Substitutions in a minibinder against the anti-ECF sigma factor ChrR

The target was the anti-ECF sigma factor ChrR from Gammaproteobacteria.

Target sequence: MLNMDFNQSVSISTHRQSWVTSPMPGVWRKPLAREDAEQGHATSIVRYDPGASFSSHGHPKGEEILVLQGVFSDQTGDYAAGTYFRNPEGFSHAPFSHEGCIILVKLHQFQPDDRAHLTVQTDTASWGGTESVLQRLDLHQHNDEQVFMLKSQADVELDLSNALKGLELFVIEGELFENQQLFSQGCWIRRPRAAHRYRLGPGTRVWIKVNHLS

Starting minibinder sequence: MRRRRIRVRIILVEKDDDDRRRLRSFMEVTIDDGTYEYTKIYERTIERRDGDEEIEWRLISLKRRRIR

A model of the two together, with the target as the first chain:
């Protein structure tokens, strides 16, 4: 078990982690949270070397993927960096990457009645912006659980205080400050609830999930 | 010279109470320029134009308060 106590705060700079092997050649992992070696709840950064593949599989409690670099592929198409998708129970695929890719993956974490099957190419999606300061893209919502991205063009104080049942962030680009602590690109952050002051530097893009931990 | 302070509160998606289930997303933007405090609330809307759907954040509330 790794980081499976959701009442504990966790922060990981994934750039300081080492890649570890997976069961498939050319597919590497940086574990962030994991219930078991090969089954159950898992959150990881995963790298596919050029030409690597992973065997066909399904996900009983669903799968979320955010493509961070390169192109992630399966039988349904090719997905460049910035693509977010949710694959529900009953969906199976055999992923591969011709040129290589890095993804953020969350396995077996769908709420019990959440069956969403969606794909959002965030690079071409219509982001909503306010005064060229902050843009927001909503990715998914199920009851209180919400997944969204933010892009900042300025130094912005960010109030997430209504995330009372969990907060998880991944810094895709730029700088996130929690109180006075800097988290730069590649940092993964999980908190039992939002209880800190957040700030985004200019040129920051962050993936955020809320109210999913309790 | 005093820089503007910009604070954004992310008001997470609210459910419409209708059977049609319209999910509503909001952002509250507070700008303090040293003399005035502006509080703006934006709502996410989908606008159809020439067969395309475009996302727009529409200003639905603006308050200005003198603070100095």
């Amino acid at each position: 078990m790794l980081n499976m106590d959701f009442n504990q705060s966790v922060s990981i700079s994934t750039h300081r982690q080492s890649w570890v092997t997976s069961p498939m050649p050319g597919v590497w992992r940086k574990p962030l949270a994991r219930e078991d070696a090969e089954q159950g709840h898992a959150t990881s950064i995963v790298r596919y070397d050029p030409g690597a593949s992973f065997s066909s599989h399904g996900h009983p409690k669903g799968e979320e993927i955010l493509v961070l670099q390169g192109v992630f592929s399966d039988q349904t198409g090719d997905y460049a960096a910035g693509t977010y998708f949710r694959n529900p129970e009953g969906f199976s695929h055999a992923p591969f990457s011709h040129e290589g890719c890095i993804i953020l993956v969350k396995l077996h974490q769908f709420q019990p009645d959440d069956r969403a099957h969606l794909t959002v190419q965030t690079d071409t999606a219509s982001w909503g912006g306010t005064e060229s300061v902050l843009q927001r893209l909503d990715l998914h919502q199920h009851n209180d659980e919400q997944v969204f991205m933010l892009k900042s063009q300025a130094d912005v104080e960010l109030d997430l205080s209504n995330a009372l049942k969990g907060l998880e962030l991944f810094v895709i680009e730029g700088e996130l400050f929690e109180n006075q602590q800097l988290f730069s690109q590649g940092c993964w952050i999980r908190r039992p609830r939002a209880a800190h002051r957040y700030r985004l530097g200019p040129g920051t893009r962050v993936w955020i999930k809320v109210n999913h931990l309790s | 010279m005093r820089r503007r302070r910009i604070r954004v509160r992310i008001i997470l998606v609210e459910k419409d109470d209708d059977d049609r289930r319209r999910l509503r997303s909001f952002m509250e933007v507070t700008i303090d320029d040293g003399t005035y405090e502006y509080t703006k609330i934006y709502e996410r809307t989908i606008e159809r134009r020439d067969g395309d759907e475009e996302i727009e954040w529409r200003l639905i509330s603006l308050k200005r308060r003198r603070i100095r």

Binding was never measured, and all structures and outcomes described here are computational predictions.

The binder with L12A/F26Y was predicted to be weaker than the starting design. Binder Leu12, in a loop, had rested against target Gln146, Phe148, Asn162 and Val210, while the backbone of binder Phe26 had hydrogen-bonded to target Arg136. The variant could not be placed reliably on the target. Alanine may have left that partly hydrophobic patch uncovered, although the two substitutions were not separated.

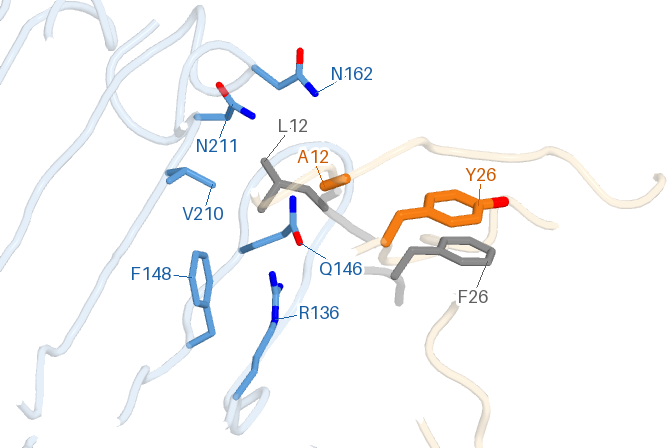
L12A/F26Y near target Arg136, Gln146, Phe148 and Val210, with old side chains in gray, new ones in orange and target residues in blue. Throughout, dashed lines are the polar contacts of just the one model drawn; the discussion ignores those that don't recur across predictions.

V29H/I31N was evaluated for its effect on binding, and the prediction was strongly unfavorable. In the binder's second strand, Val29 had only grazed target Thr130, and Ile31 had made no lasting contact. The variant's binding mode was uncertain, which these sparse contacts did not explain. Losing two β-branched hydrophobic residues may have destabilized the binder's sheet.

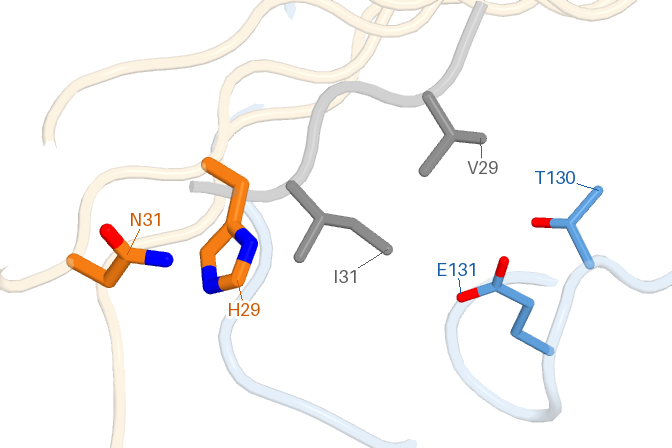
V29H/I31N overlaid on the earlier pose, beside target Thr130 and Glu131.

The I31W/Y42A variant, set against the starting design, was a much weaker predicted binder. Tyr42, in the binder's third strand, had leaned on target Thr130, and no dependable complex emerged for the variant. Either removal of that ring or added bulk at binder position 31 could have been responsible.

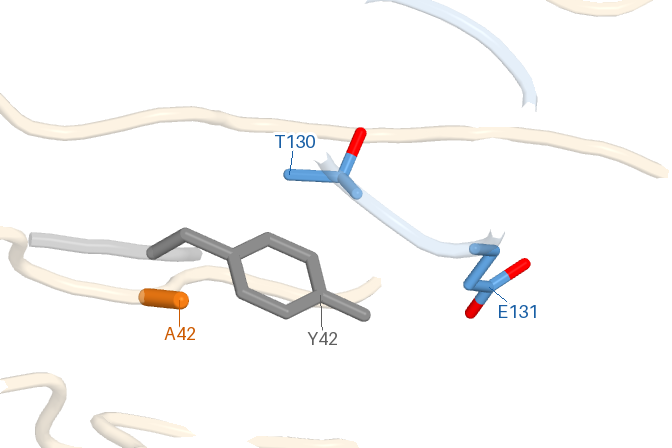
Y42A overlaid on the earlier pose, beside target Thr130 and Glu131.

With L12I/V13A, predicted binding was comparable to that of the starting design, which was retained. Binder Ile12 kept leucine's contacts with target Gln146 and Val210 but lost Phe148 and Asn162. Binder Val13 had touched target Gln141 and Gln146, with a backbone hydrogen bond to the latter, whereas Ala13 made no persistent contact. The loop appeared to tolerate these losses, perhaps because position 12 remained large and hydrophobic.

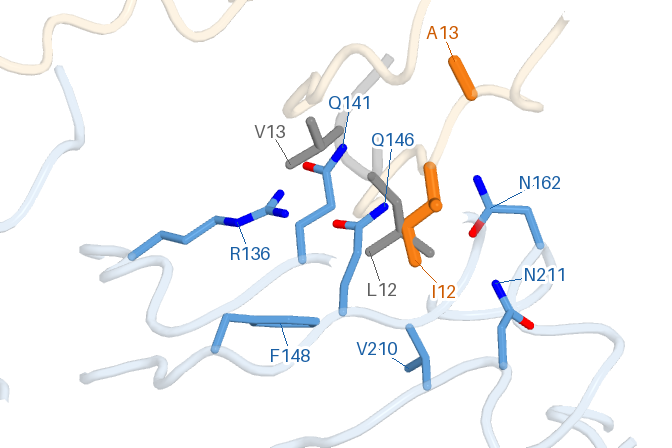
L12I/V13A with target Gln141, Gln146, Phe148, Asn162 and Val210.

The computed effect of I6R/W57H on binding was strongly unfavorable. Ile6, in the binder's first strand, had lain against target Val133 and paired through its backbone with Glu157. Binder Trp57, in a loop, had covered target Gly128 and Arg136. The variant had no well-defined placement, possibly because both substitutions reduced the nonpolar surface available for packing.

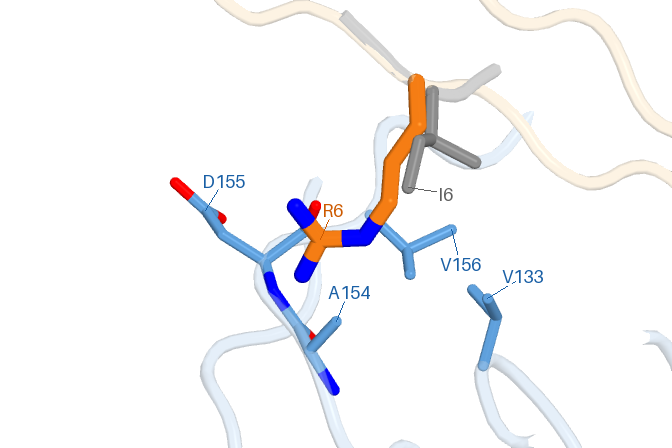
I6R overlaid on the earlier pose, near target Val133, Asp155 and Val156.

Compared with the starting design, the I11Q/V29S variant was predicted to bind far more weakly. Binder Ile11, in the first strand, had only brushed target Arg136 and Asn162, and Val29 was similarly peripheral. The new contacts could not be established. As with V29H/I31N, replacing strand-favoring residues with polar ones may have harmed the fold.

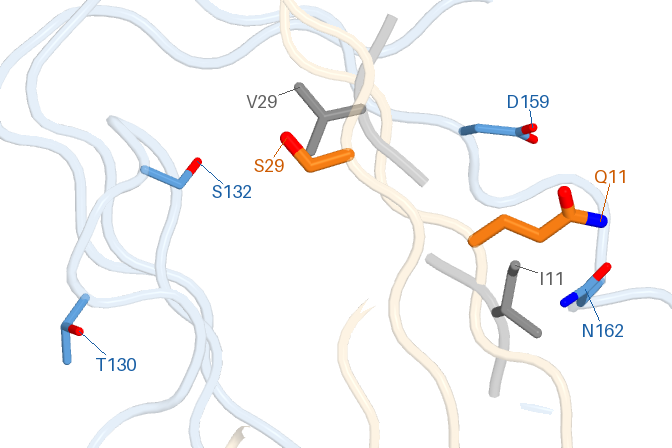
I11Q/V29S with target Thr130, Ser132, Asp159 and Asn162.

The binder carrying L23N/S25D was modelled as weaker than the starting design. In its second strand, Leu23 had contacted target Gln141, and Ser25 had lightly touched target Arg136 and Asp138. No trustworthy arrangement was found for the variant. The new aspartate might have been repelled by Asp138, but its effect was not isolated.

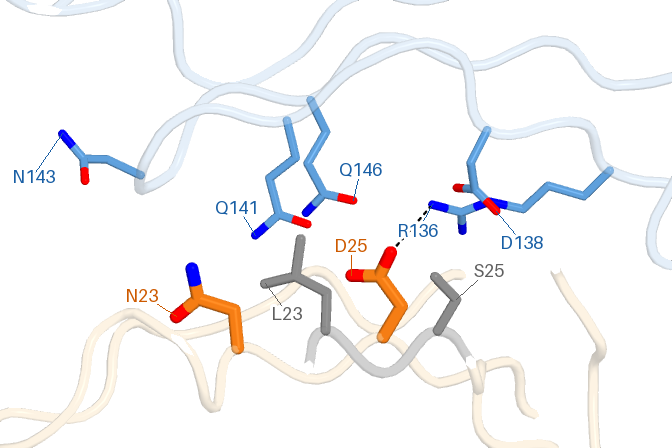
L23N/S25D with target Arg136, Asp138 and Gln141.

V13E/W57Y was assessed next, and its predicted effect was unfavorable. It put a charge where binder Val13 had met target Gln141 and Gln146, and a smaller ring where binder Trp57 had met target Gly128 and Arg136. The resulting complex was too uncertain to show which change mattered.

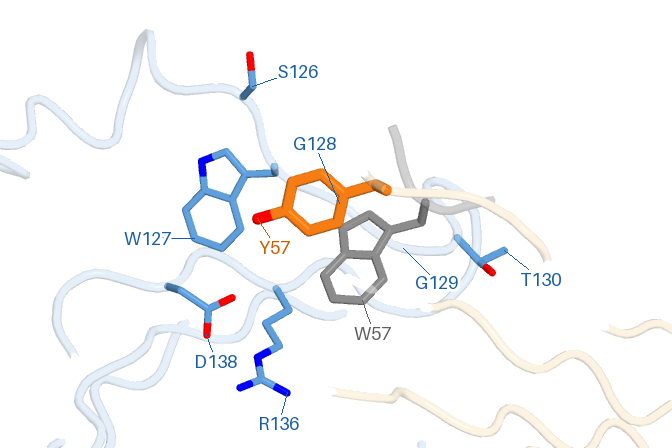
W57Y with target Trp127, Gly128, Arg136 and Asp138.

The I6N variant was a weaker predicted binder than the starting design. Its position on the target was unresolved. Asparagine can in principle keep the backbone hydrogen bond to target Glu157, so the cost in this background may have come from poorer packing against target Val133 or a lower tendency to form a strand.

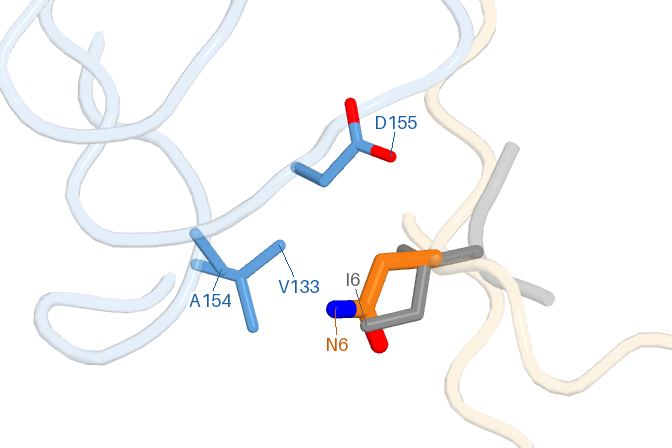
I6N with target Val133, Ala154 and Asp155.

The binder with S25Y was expected to be much weaker than the starting design. Binder Ser25 had sat just within reach of target Arg136 and Asp138, and with tyrosine there, no reliable binding mode remained. The site may have had too little room for an aromatic ring.

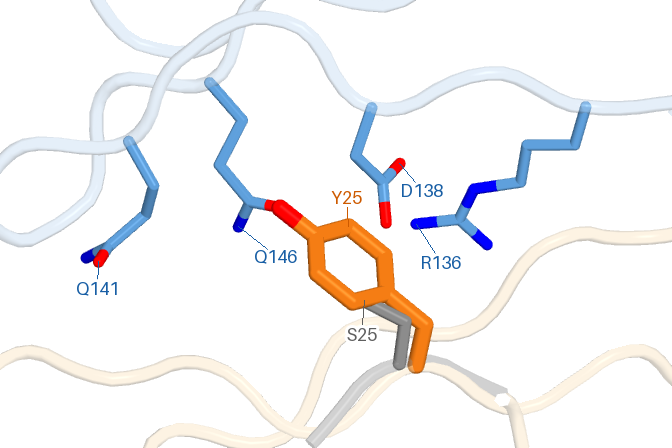
S25Y overlaid on the earlier pose, near target Arg136, Asp138, Gln141 and Gln146.

For M27F, the prediction was strongly unfavorable. Met27, in the binder's second strand, had lain along target Arg136, and the variant could not be positioned with confidence. Flexible methionine probably conformed to the long arginine side chain in a way that a rigid ring could not.

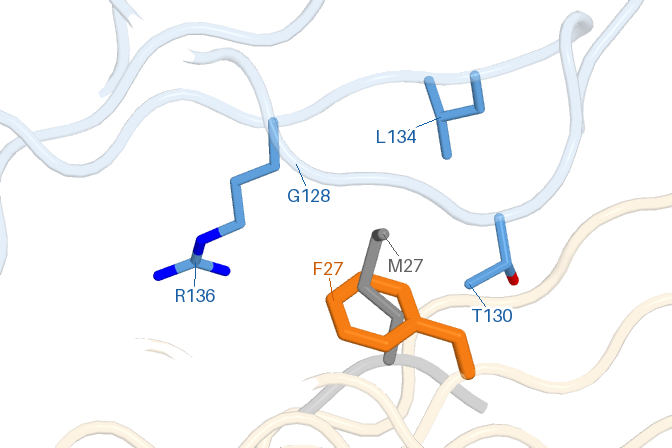
M27F with target Gly128, Thr130, Leu134 and Arg136.

The I55S variant, set against the starting design, was a much stronger predicted binder and became the best design so far. Binder Ile55, in a loop, had made only marginal contact with target Ser126, and Ser55 had no stable partner. Elsewhere, binder Arg3 gained a salt bridge to target Asp155, binder Ile10 reached target Leu150, and binder Tyr42 met target Gly129, while binder Leu23 lost target Gln141. Local contacts did not explain the gain, but a small polar residue may have let the loop relax and the binder settle differently.

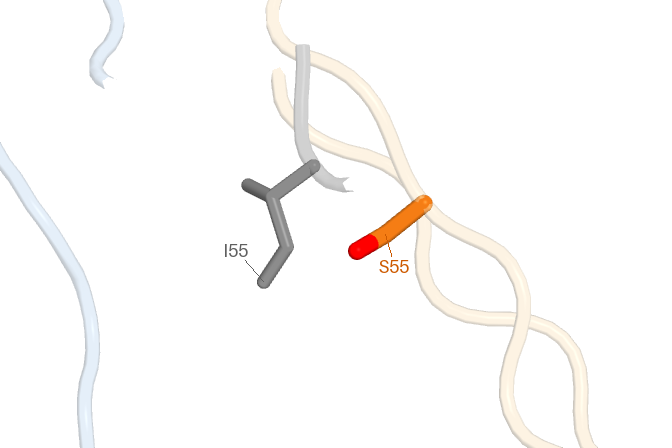
I55S with the old binder overlaid on the new pose and no target residue near enough to be drawn.

Adding R9W/I10K gave a far weaker predicted binder than the best design so far. In the binder's first strand, Arg9 had rested on target Asp159. Binder Ile10 had nestled among target Arg136, Phe148, Leu150 and Leu160 while pairing with the backbone of Asp159. The variant yielded no credible complex. Lysine would plausibly be costly in a largely hydrophobic site beside an arginine, although the tryptophan may also have contributed.

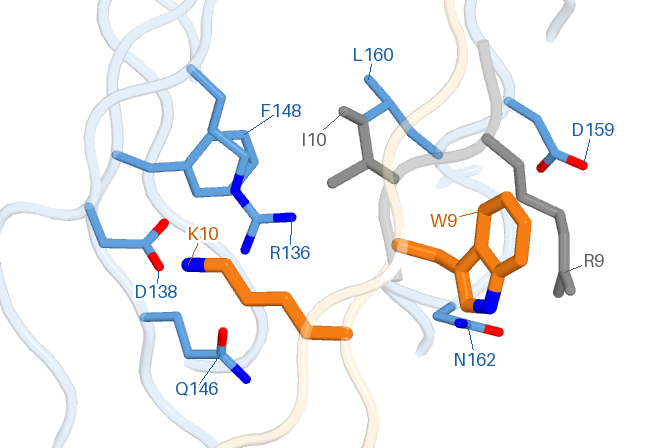
R9W/I10K overlaid on the earlier pose, near target Arg136, Phe148, Asp159 and Leu160.

S25N/W57Y was evaluated on the I55S design, and the computed effect was strongly unfavorable. Binder Ser25 had hydrogen-bonded to target Asp138, whereas Asn25 bonded to Gln141 and Gln146. Binder Tyr57 formed hydrogen bonds with target Arg136 and Asp138 but lacked tryptophan's contact with Trp127. The binder also lost the Arg3 salt bridge, the Ile10 contact with target Leu150 and an Ile11 backbone bond to target Arg136. Like charges drew together, with binder Glu14 near target Asp144 and binder Arg44 near target Arg136. The new hydrogen bonds seemed to come at the expense of the overall fit.

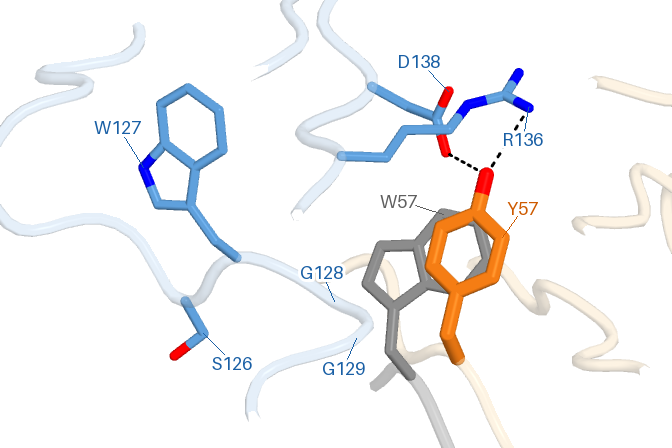
W57Y with target Ser126, Trp127, Gly128, Arg136 and Asp138.

The L12Y/F26R variant was predicted to bind more strongly than the best design so far, and both substitutions were carried forward with I55S. Binder Tyr12 kept leucine's contacts with target Gln146, Asn162 and Val210, added Phe148 and Ala163, and hydrogen-bonded to the backbone of Leu160. Binder Arg26 made the same backbone bond to target Arg136 as phenylalanine had. The contacts suggested that tyrosine's ring and hydroxyl suited this mixed polar and nonpolar patch, but neither substitution was tested alone.

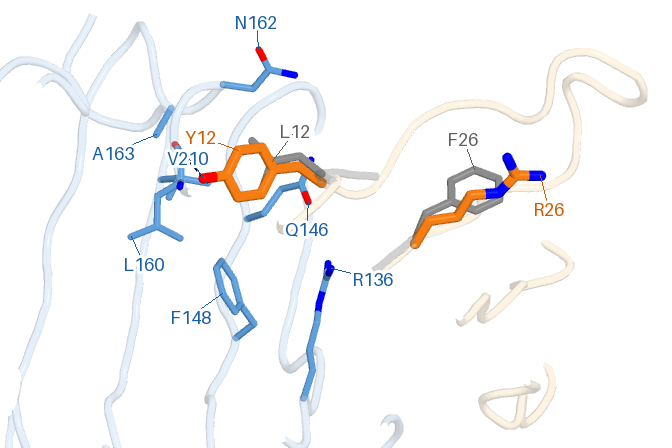
L12Y/F26R with target Arg136, Phe148, Leu160, Ala163 and Val210.

The binder with I6N/W57Y was comparable in predicted binding to the best design so far and was not adopted. Like isoleucine, binder Asn6 contacted target Val133 and Val156 and paired with Glu157, and it added a hydrogen bond to the backbone of Asp155. Binder Tyr57 lost target Trp127 but hydrogen-bonded to Arg136 and Asp138. Binder Ser25, Ile31 and Glu56 gained contacts with target Arg136, Val133 and Ser126, respectively, while binder Arg5 lost its packing against target Glu157. Both substitutions had appeared in poorer variants, so their effects probably depended on the surrounding sequence.

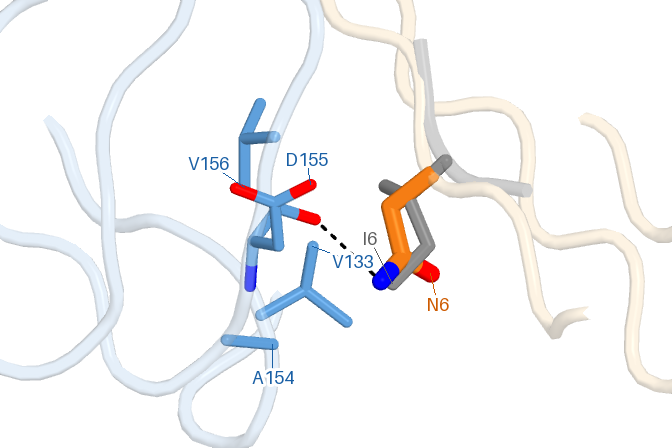
I6N with target Val133, Ala154, Asp155 and Val156.

The best design overall carried L12Y/F26R/I55S. It was predicted to bind far better than the starting design, and its interface was modelled with confidence.

Final sequence: MRRRRIRVRIIYVEKDDDDRRRLRSRMEVTIDDGTYEYTKIYERTIERRDGDEESEWRLISLKRRRIR

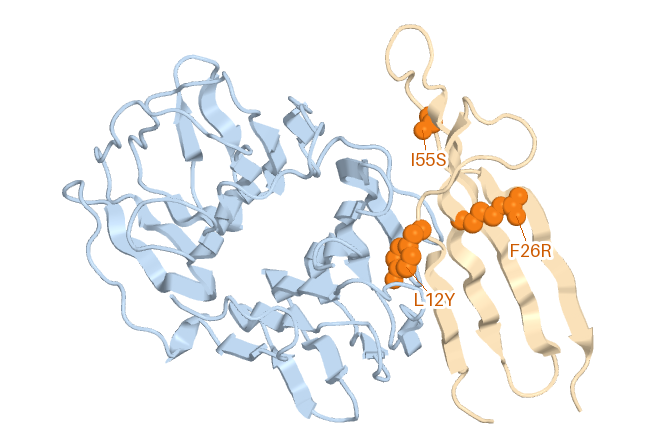
The final complex, with the target in pale blue, the binder in pale orange and the L12Y/F26R/I55S side chains as orange spheres.

Overall, the predictions favored a binder whose first strand paired with the backbone of target Glu157 and Asp159. On that strand, hydrophobic Ile6, Val8 and Ile10 covered target Val133, Leu134, Phe148, Leu150, Val156, Leu158 and Leu160, and binder Arg5 formed a salt bridge with target Glu157. Binder position 12 suited a large side chain, with tyrosine faring best when accompanied by Arg26. Around target Arg136 and Asp138, the favored binder had a small Ser25, a flexible Met27, a positive Arg44 and an aromatic residue at 57, and serine was much preferred to isoleucine at loop position 55. The predictions argued against aromatic rings at binder positions 25 and 27. On the less direct evidence of paired substitutions, they also argued against lysine at 10, alanine at 12 or 42, aspartate or asparagine at 25, and polar replacements for the strand residues Ile11, Val29 and Ile31.